A binder for this site on ribosome-binding factor A, from a Rhodothermaceae bacterium, faces a mixed surface: helices and a short loop where hydrophobic side chains lie among charged ones, many of them acidic. Covering the greasy groups is generally favorable, but stripping water from the neighboring charges costs energy unless they gain polar partners. The binder here is a nanobody. All structures and outcomes below come from computation, and none has been measured in an experiment.

Target sequence: MSVRTQRVAKLMHREIAGILAREFPDKSMVTVIGARVTRDLSIAYVDVSILVDSTEERQDIFDTLVEHSAAIRKLLAQRIRHQMRAVPSIRFSLDNSQETGRKIDLLLDRIKEQKNNK

Starting nanobody: QVQLVESGGGSVQAGGSLRLSCAASGYTSSIAVFGWFRQAPGKEREGVAALNTRDGSTYYADSVKGRFTVSLDNAKNTVYLQMNSLKPEDTALYYCAARWLFLVLNTDPEEYSYWGQGTQVTVSA

Structure prediction before any mutation:
């Protein structure tokens, strides 16, 4: 990844995170955890984490986010038009790595409890 | 998950008034915008009013401006549609809807994620 694409990826991460924090009523619900861009800067791939208890609700929130990606791109364009000639299209992906880590921690705690009880 | 339940529909003569209620339950802190929509028989669903939960701003369709008022009771998680000076043309099934994102305030039904079952309003001449 070139220095130019790394710089744009950092810009996408920062600006999209700010837009999502403003546009969702619960600021903690959606977190941008990573961003990368294509070499031609035409597409930004943005990984989000959605912190809710229900898997179905997490998917509903993510689907809503994807449905509004064009509106989010329009807001992005307003924020960065002086920094870039063309604004990347946004492709969101749902990251479940925080939930996976939580499940592993819970399993380890259960194993420790079983050992202590014996 | 958000559930929306409308009430307050009924029959009224032209010139009369009705107040519709929409009670929201579930993860209601996630609701950015409430909307009211209506659908008359044989017609497409149309937007009536919308309310931004952050700043209280409202949007009204031209056909209802000055006659209808949307409001929110945050303590009850209930949005209201006060309908005055009703006309036979207002006869429709009225829906409450909600969306997660603030965006630009509008009544585009494709932007709304949750929908109530509808309540019938009938206005006789």
């Amino acid at each position: 990844m070139s220095v130019r694409t790394q710089r744009v990826a950092k810009l996408m991460h920062r600006e999209i995170a700010g837009i999502l924090a403003r546009e969702f009523p619960d600021k903690s619900m959606v977190t941008v955890i990573g961003a990368r861009v294509t070499r031609d800067l035409s597409i930004a791939y943005v990984d989000v984490s959605i912190l809710v208890d229900s898997t179905e609700e997490r998917q509903d929130i993510f689907d809503t986010l994807v449905e509004h990606s064009a509106a989010i791109r329009k807001l992005l364009a307003q924020r960065i038009r002086h920094q870039m000639r063309a604004v990347p299209s946004i492709r969101f992906s749902l990251d479940n790595s925080q939930e996976t880590g939580r499940k592993i921690d819970l399993l380890l705690d259960r194993i420790k409890e079983q050992k202590n009880n014996k | 998950q958000v559930q929306l339940v409308e009430s307050g529909g009924g029959s009224v003569q032209a010139g009369g008034s009705l107040r519709l209620s929409c009670a929201a339950s579930g993860y209601t802190s996630s609701i950015a915008v409430f909307g009211w929509f209506r659908q008359a028989p044989g017609k497409e669903r149309e937007g009536v009013a919308a309310l931004n939960t952050r700043d209280g701003s409202t949007y009204y369709a031209d056909s209802v401006k000055g006659r209808f008022t949307v409001s929110l009771d945050n303590a009850k998680n209930t949005v209201y549609l006060q309908m005055n000076s009703l006309k036979p043309e207002d006869t429709a099934l009225y829906y409450c809807a909600a969306r997660w994102l603030f965006l630009v305030l509008n009544t585009d039904p494709e932007e709304y994620s949750y929908w109530g079952q509808g309540t019938q309003v009938t206005v006789s001449a």

Numbering runs sequentially along each chain and follows no antibody scheme. Each mutant is built on, and compared with, the best design so far, called the reference. The first reference is the starting nanobody, which cannot be placed reliably on the target.

## Mutant 1: F102W

F102W enlarges an aromatic residue in the nanobody's CDR3, where Phe102 has no assignable contacts. The mutation is expected to reduce affinity. The binding mode stays uncertain, so there is no structural explanation to offer.

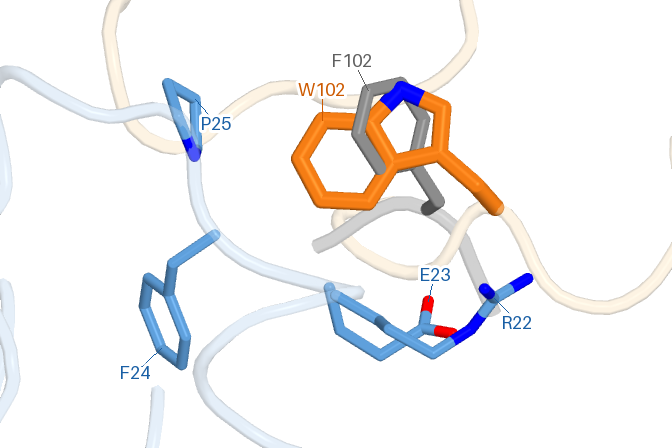
F102W with target Arg22, Glu23, Phe24 and Pro25, showing the old side chain in gray, the new one in orange and target residues in blue. These views use one predicted model apiece and draw its polar contacts as dashes; a bond that most other predictions lack is treated as absent in the text.

## Mutant 2: Y27H, R54S, L101F

Y27H puts a smaller ring in CDR1, R54S removes a CDR2 charge, and L101F makes a CDR3 position aromatic. None of the old residues has a known partner. Together they are expected to reduce affinity, and without a dependable pose the cause stays open.

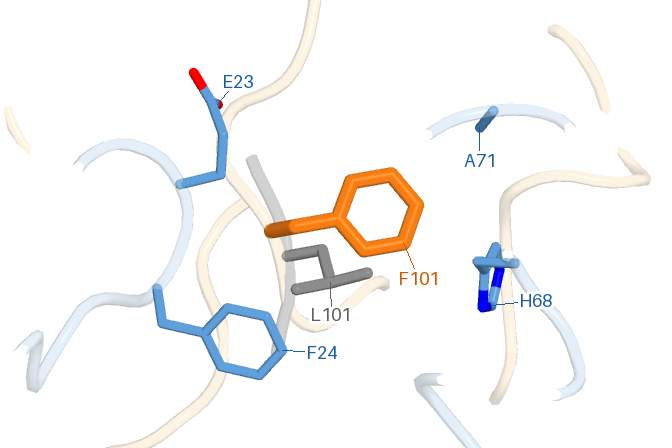
L101F with target Glu23, Phe24, His68 and Ala71.

## Mutant 3: R54I, L103E, E111Q

R54I in CDR2, with L103E and E111Q in CDR3, rearranges charge at positions whose contacts are undefined. Reduced affinity is expected. This mutant has no settled placement either, so no particular charge can be blamed.

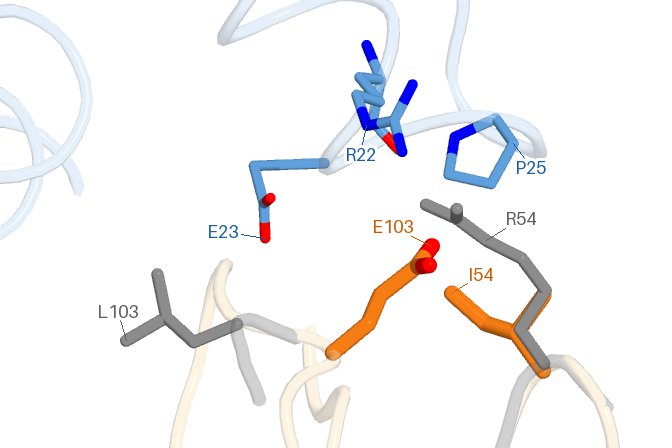
L103E and R54I with target Arg22, Glu23 and Pro25, the old binder overlaid on the new pose.

## Mutant 4: S29N, S30Q, F102G

S29N and S30Q turn CDR1 serines into amides, while F102G removes a CDR3 ring. What the originals touch is unknown. The set is expected to reduce affinity. Glycine may loosen the loop, but no trustworthy contacts support that guess.

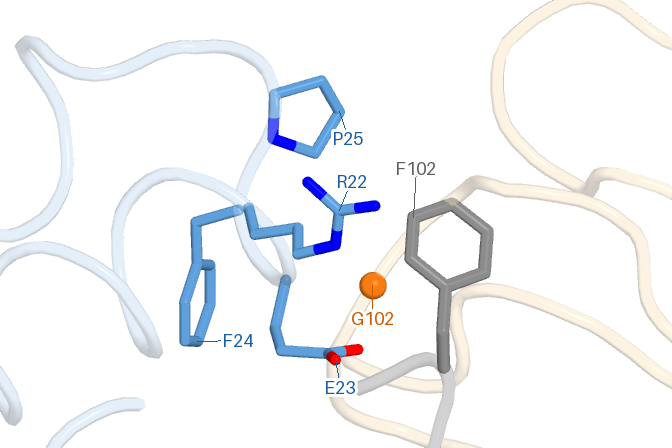
F102G with target Arg22, Glu23, Phe24 and Pro25.

## Mutant 5: R54D

R54D reverses the charge of the nanobody's Arg54, whose partners are unresolved. The reversal is expected to reduce affinity. An added carboxylate could be unwelcome near an acidic surface, although the pose is too uncertain to show this.

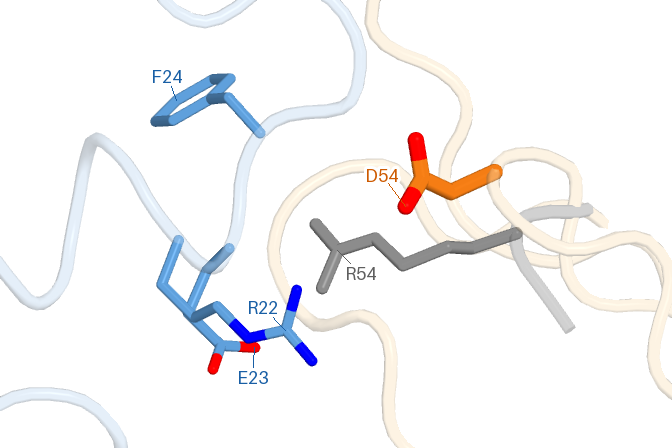
R54D with target Arg22, Glu23 and Phe24.

## Mutant 6: W100F, L101N, E111L

Within CDR3, W100F shrinks a ring, L101N adds polarity and E111L removes a charge, all at positions without established contacts. The expected effect is to reduce affinity. No clear interface emerges, and the contributions cannot be separated.

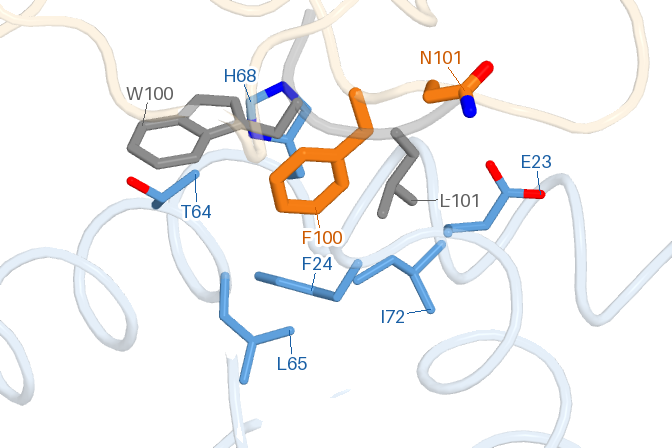
W100F and L101N with target Glu23, Phe24, Thr64, Leu65, His68 and Ile72, the old binder overlaid on the new pose.

## Mutant 7: A32M

A32M replaces a CDR1 alanine, which has no identified partner, with a long, flexible side chain. It is expected to reduce affinity. The placement remains too doubtful to tell whether crowding is responsible.

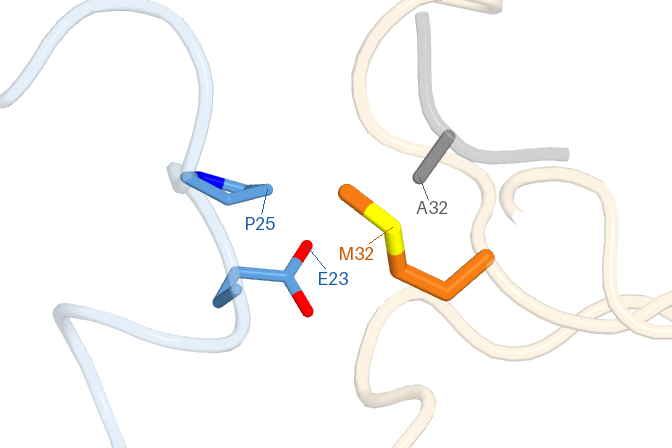
A32M with target Glu23 and Pro25.

## Mutant 8: Y27W, S30Q, A32V

Y27W, S30Q and A32V each add bulk to CDR1, whose position against the target is undetermined. The bulkier loop is expected to reduce affinity, and it yields no reliable contacts that would explain why.

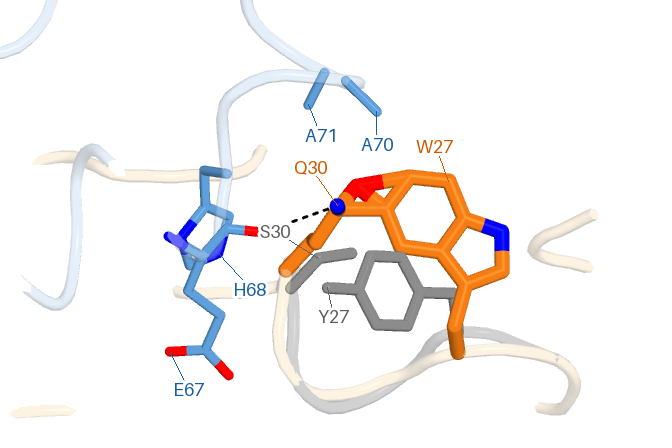
Y27W and S30Q with target Glu67, His68, Ala70 and Ala71, the old binder overlaid on the new pose.

## Mutant 9: W100I, L103H, E111H

W100I trades an indole for a branched chain, and L103H and E111H bring imidazoles into CDR3. The old contacts are unknown. This combination is expected to reduce affinity, with both the pose and the reason unresolved.

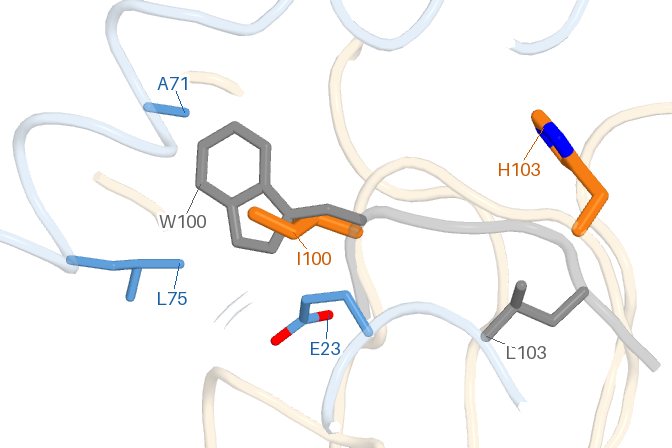
W100I and L103H with target Glu23, Ala71 and Leu75, the old binder overlaid on the new pose.

## Mutant 10: S30G, A32N, F102G

S30G and A32N in CDR1 accompany F102G in CDR3, replacing residues with no defined partners. Affinity is expected to be reduced. Extra glycines can make loops costlier to order, but that is speculation without a credible complex.

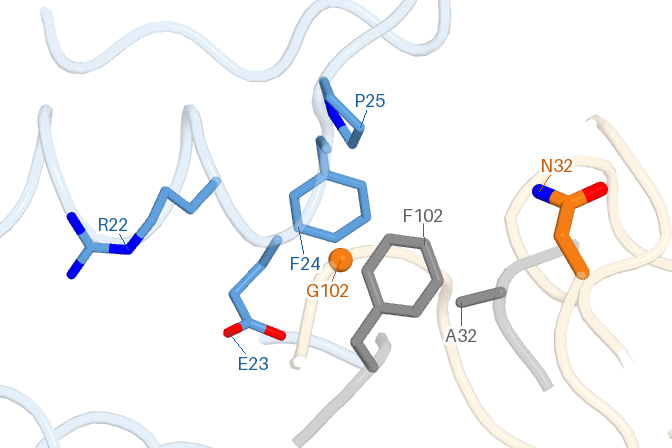
F102G and A32N with target Arg22, Glu23, Phe24 and Pro25.

## Mutant 11: Y27G, I31V, R54S

Y27G, I31V and R54S shorten CDR1 and CDR2 side chains whose contacts cannot be assigned. The trimming is expected to reduce affinity. The nanobody still lacks a clear orientation, leaving the loss unexplained.

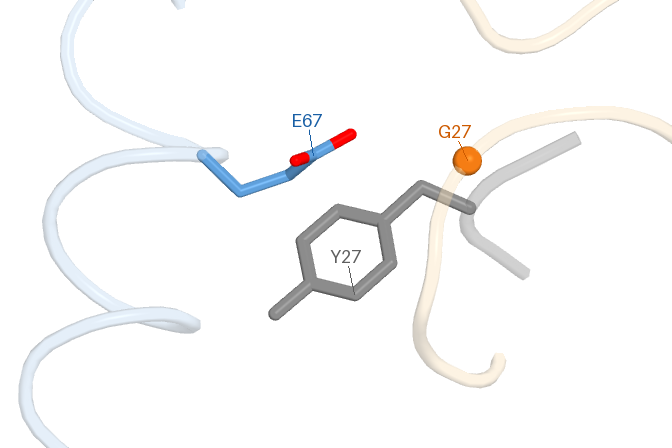
Y27G with target Glu67, the old binder overlaid on the new pose.

## Mutant 12: A32G

A32G removes the methyl group of the nanobody's Ala32, which has no known contact. This is expected to reduce affinity, and the pose stays ambiguous. Since methionine also loses, alanine may be a suitable size here, at least in the starting background.

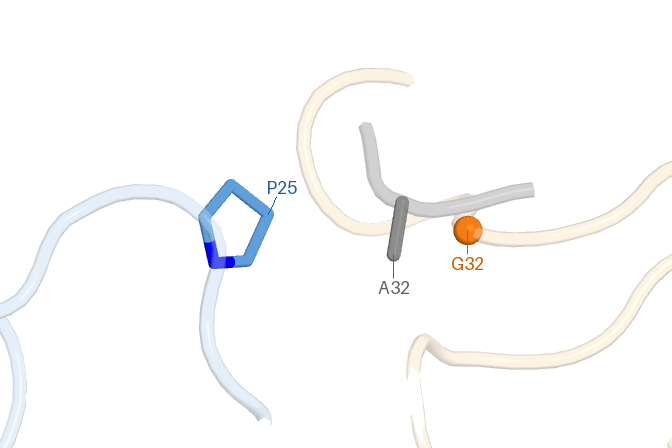
A32G with target Pro25.

## Mutant 13: L101M

L101M swaps a branched CDR3 side chain, with no assignable partners, for an unbranched one of similar volume. The mutation is expected to enhance affinity, and this mutant becomes the reference.

The complex now has a well-defined pose, with the nanobody's Met101 nestled against target Phe24, Thr64, Leu65 and Ile72. These form a largely hydrophobic patch where the loop meets a helix. Methionine's reach and flexibility probably let it fit there more easily than leucine does. Phenylalanine and asparagine at this position appear only in losing combinations, which agrees with that reading without proving it.

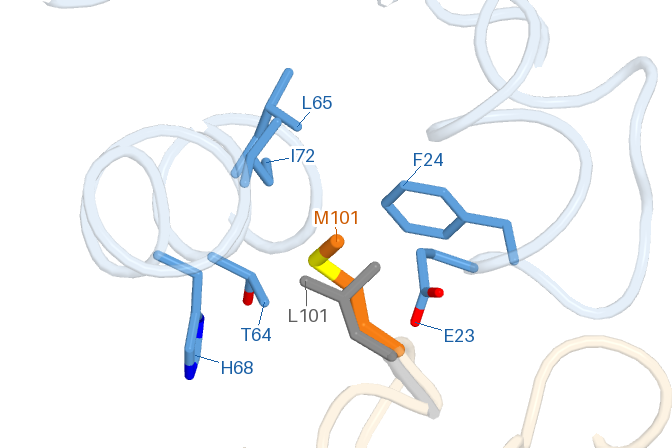
L101M with target Glu23, Phe24, Thr64, Leu65, His68 and Ile72.

## Mutant 14: Y27K, A32I, Y114K

Y27K, A32I and Y114K are made on the Met101 reference. There, the nanobody's Tyr27 rests against target Val52 and Glu57, Ala32 meets target Pro25, and Tyr114 only grazes target Glu57 and Asp60. The set is expected to reduce affinity sharply and is not kept.

The defined pose is lost. Removing the tyrosine rings or crowding the target's proline could be responsible. Either way, placing lysines near acidic residues does not guarantee a predicted gain.

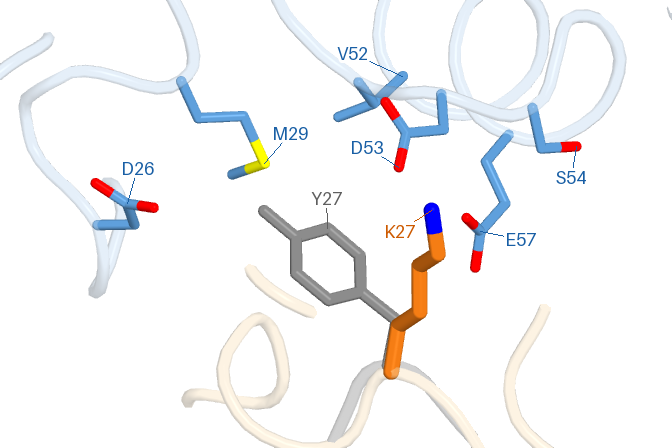
Y27K with target Asp26, Met29, Val52, Asp53, Ser54 and Glu57, the mutant overlaid on the earlier design's pose.

## Mutant 15: W100H, F102L, E111L

W100H, F102L and E111L alter CDR3 of the same reference. Its Trp100 lies against target Phe24, Glu57, Ile61 and Thr64, and its Glu111 against target His68. Its Phe102 covers target Glu23, Phe24 and Pro25 and forms a backbone-to-backbone hydrogen bond with Glu23. These mutations are expected to enhance affinity greatly, and all are carried forward.

His100 touches target Ile61, while Leu111 just brushes target His68. Leu102 stays against target Glu23, keeps the backbone pairing and adds another hydrogen bond to that residue from its own backbone. In CDR1, Tyr27 gains packing and a hydrogen bond with target Asp60, and Ser30 gains a hydrogen bond to target Glu57. The nanobody's Arg54 loses its bond to the backbone of target Arg22.

Smaller CDR3 side chains may let the nanobody settle so that its polar groups meet the target's acids. No single mutation can take the credit, and E111L is also present in the unfavorable mutant 6.

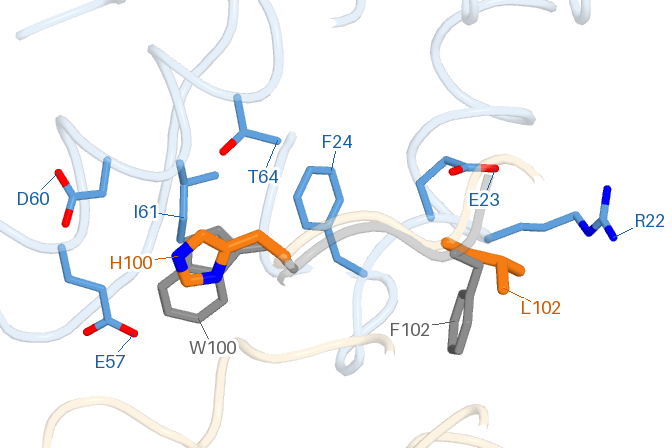
W100H and F102L with target Arg22, Glu23, Phe24, Glu57, Asp60, Ile61 and Thr64.

## Mutant 16: I31Y, L103H, L111N

I31Y, L103H and L111N replace aliphatic side chains with more polar ones. The reference's Ile31 and Leu111 lightly touch target Pro25 and His68, respectively. Its Leu103 leans on target His68 and hydrogen-bonds through its backbone to target Glu23. A large reduction in affinity is expected, so the reference stands.

The mutant can no longer be placed with confidence. Disturbing Leu103 is a plausible cause, since it is the most engaged of these residues, but the bulkier Tyr31 or the polar Asn111 could matter too.

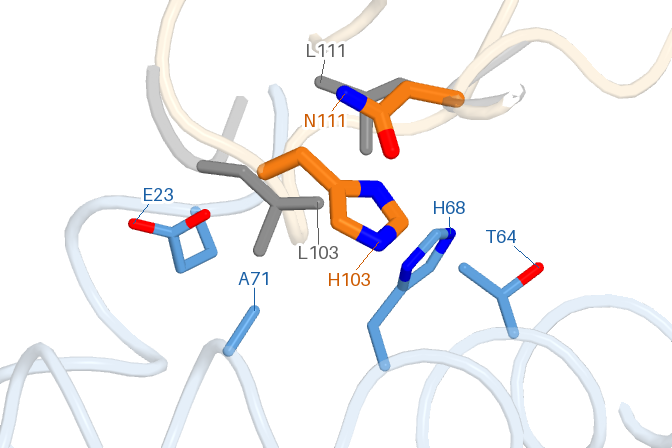
L103H and L111N with target Glu23, Thr64, His68 and Ala71, the mutant overlaid on the earlier design's pose.

## Mutant 17: T53P, V104G, S113K

T53P changes a CDR2 residue that makes marginal contact with target Pro25. V104G and S113K change CDR3 residues with no persistent target contact. The combination is expected to enhance affinity and becomes the reference.

Lys113 now lies against target Asp60, an electrostatically sensible pairing, although no salt bridge is predicted. Pro53 and Gly104 have no lasting contacts, so any effect of theirs probably comes through loop shape. Elsewhere, the nanobody's Gln1 backbone hydrogen-bonds to target Glu56, Ser29 meets target Lys27, and Ser30 shifts from target Met29 to Ser28. Its Arg54 gives up packing with target Pro25, and Met101 with target Leu65. The gain may reflect the lysine, this wider adjustment, or both.

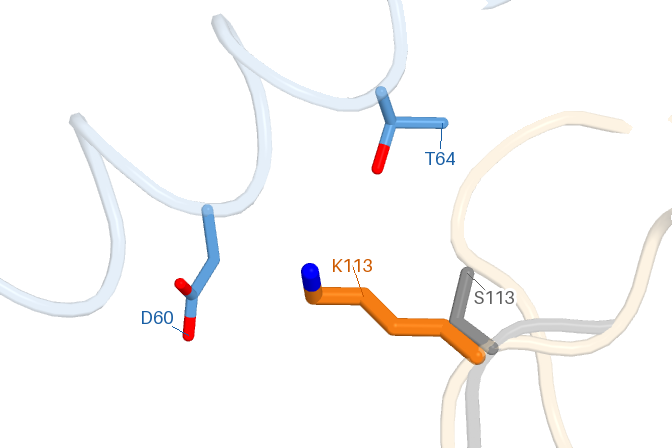
S113K with target Asp60 and Thr64.

## What the target favors

Mutant 17 is the best design overall, carrying T53P, W100H, L101M, F102L, V104G, E111L and S113K. Its interface is confidently predicted, and these mutations are expected to enhance affinity greatly over the start.

Final nanobody: QVQLVESGGGSVQAGGSLRLSCAASGYTSSIAVFGWFRQAPGKEREGVAALNPRDGSTYYADSVKGRFTVSLDNAKNTVYLQMNSLKPEDTALYYCAARHMLLGLNTDPELYKYWGQGTQVTVSA

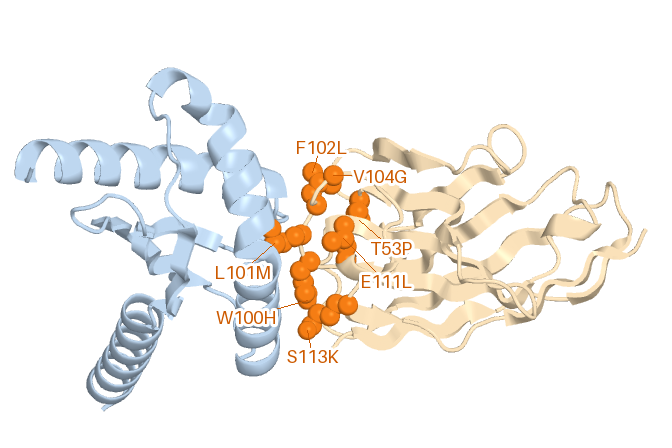
The whole final complex, with the target in pale blue, the nanobody in pale orange and side chains that differ from the start as orange spheres.

The predictions favor a flexible hydrophobic anchor at nanobody position 101, where methionine is the only improvement isolated by a single mutation. In the final complex it contacts target Glu23, Phe24, Thr64, His68 and Ile72. Moderately sized neighbors appear to suit it: His100 lies on target Asp60, Ile61 and Thr64, while Leu102 and Leu103 present their backbones to target Glu23, with Leu103 also covering target His68.

Around that core, the predictions favor polar partners for the target's acids. The nanobody's Tyr27 and Tyr114 hydrogen-bond to target Asp60, with Lys113 alongside, and Ser30 bonds to target Glu57. Its Arg54 forms a salt bridge with target Asp26 and hydrogen bonds to the backbone of target Ala21 and Phe24. Its small Ala32 fits against target Pro25.

They disfavor glycine or methionine at position 32 and aspartate at 54, each tested alone in the starting design. On the weaker evidence of combined mutations, they also argue against replacing the nanobody's Tyr27 or Tyr114, or making Leu103 polar.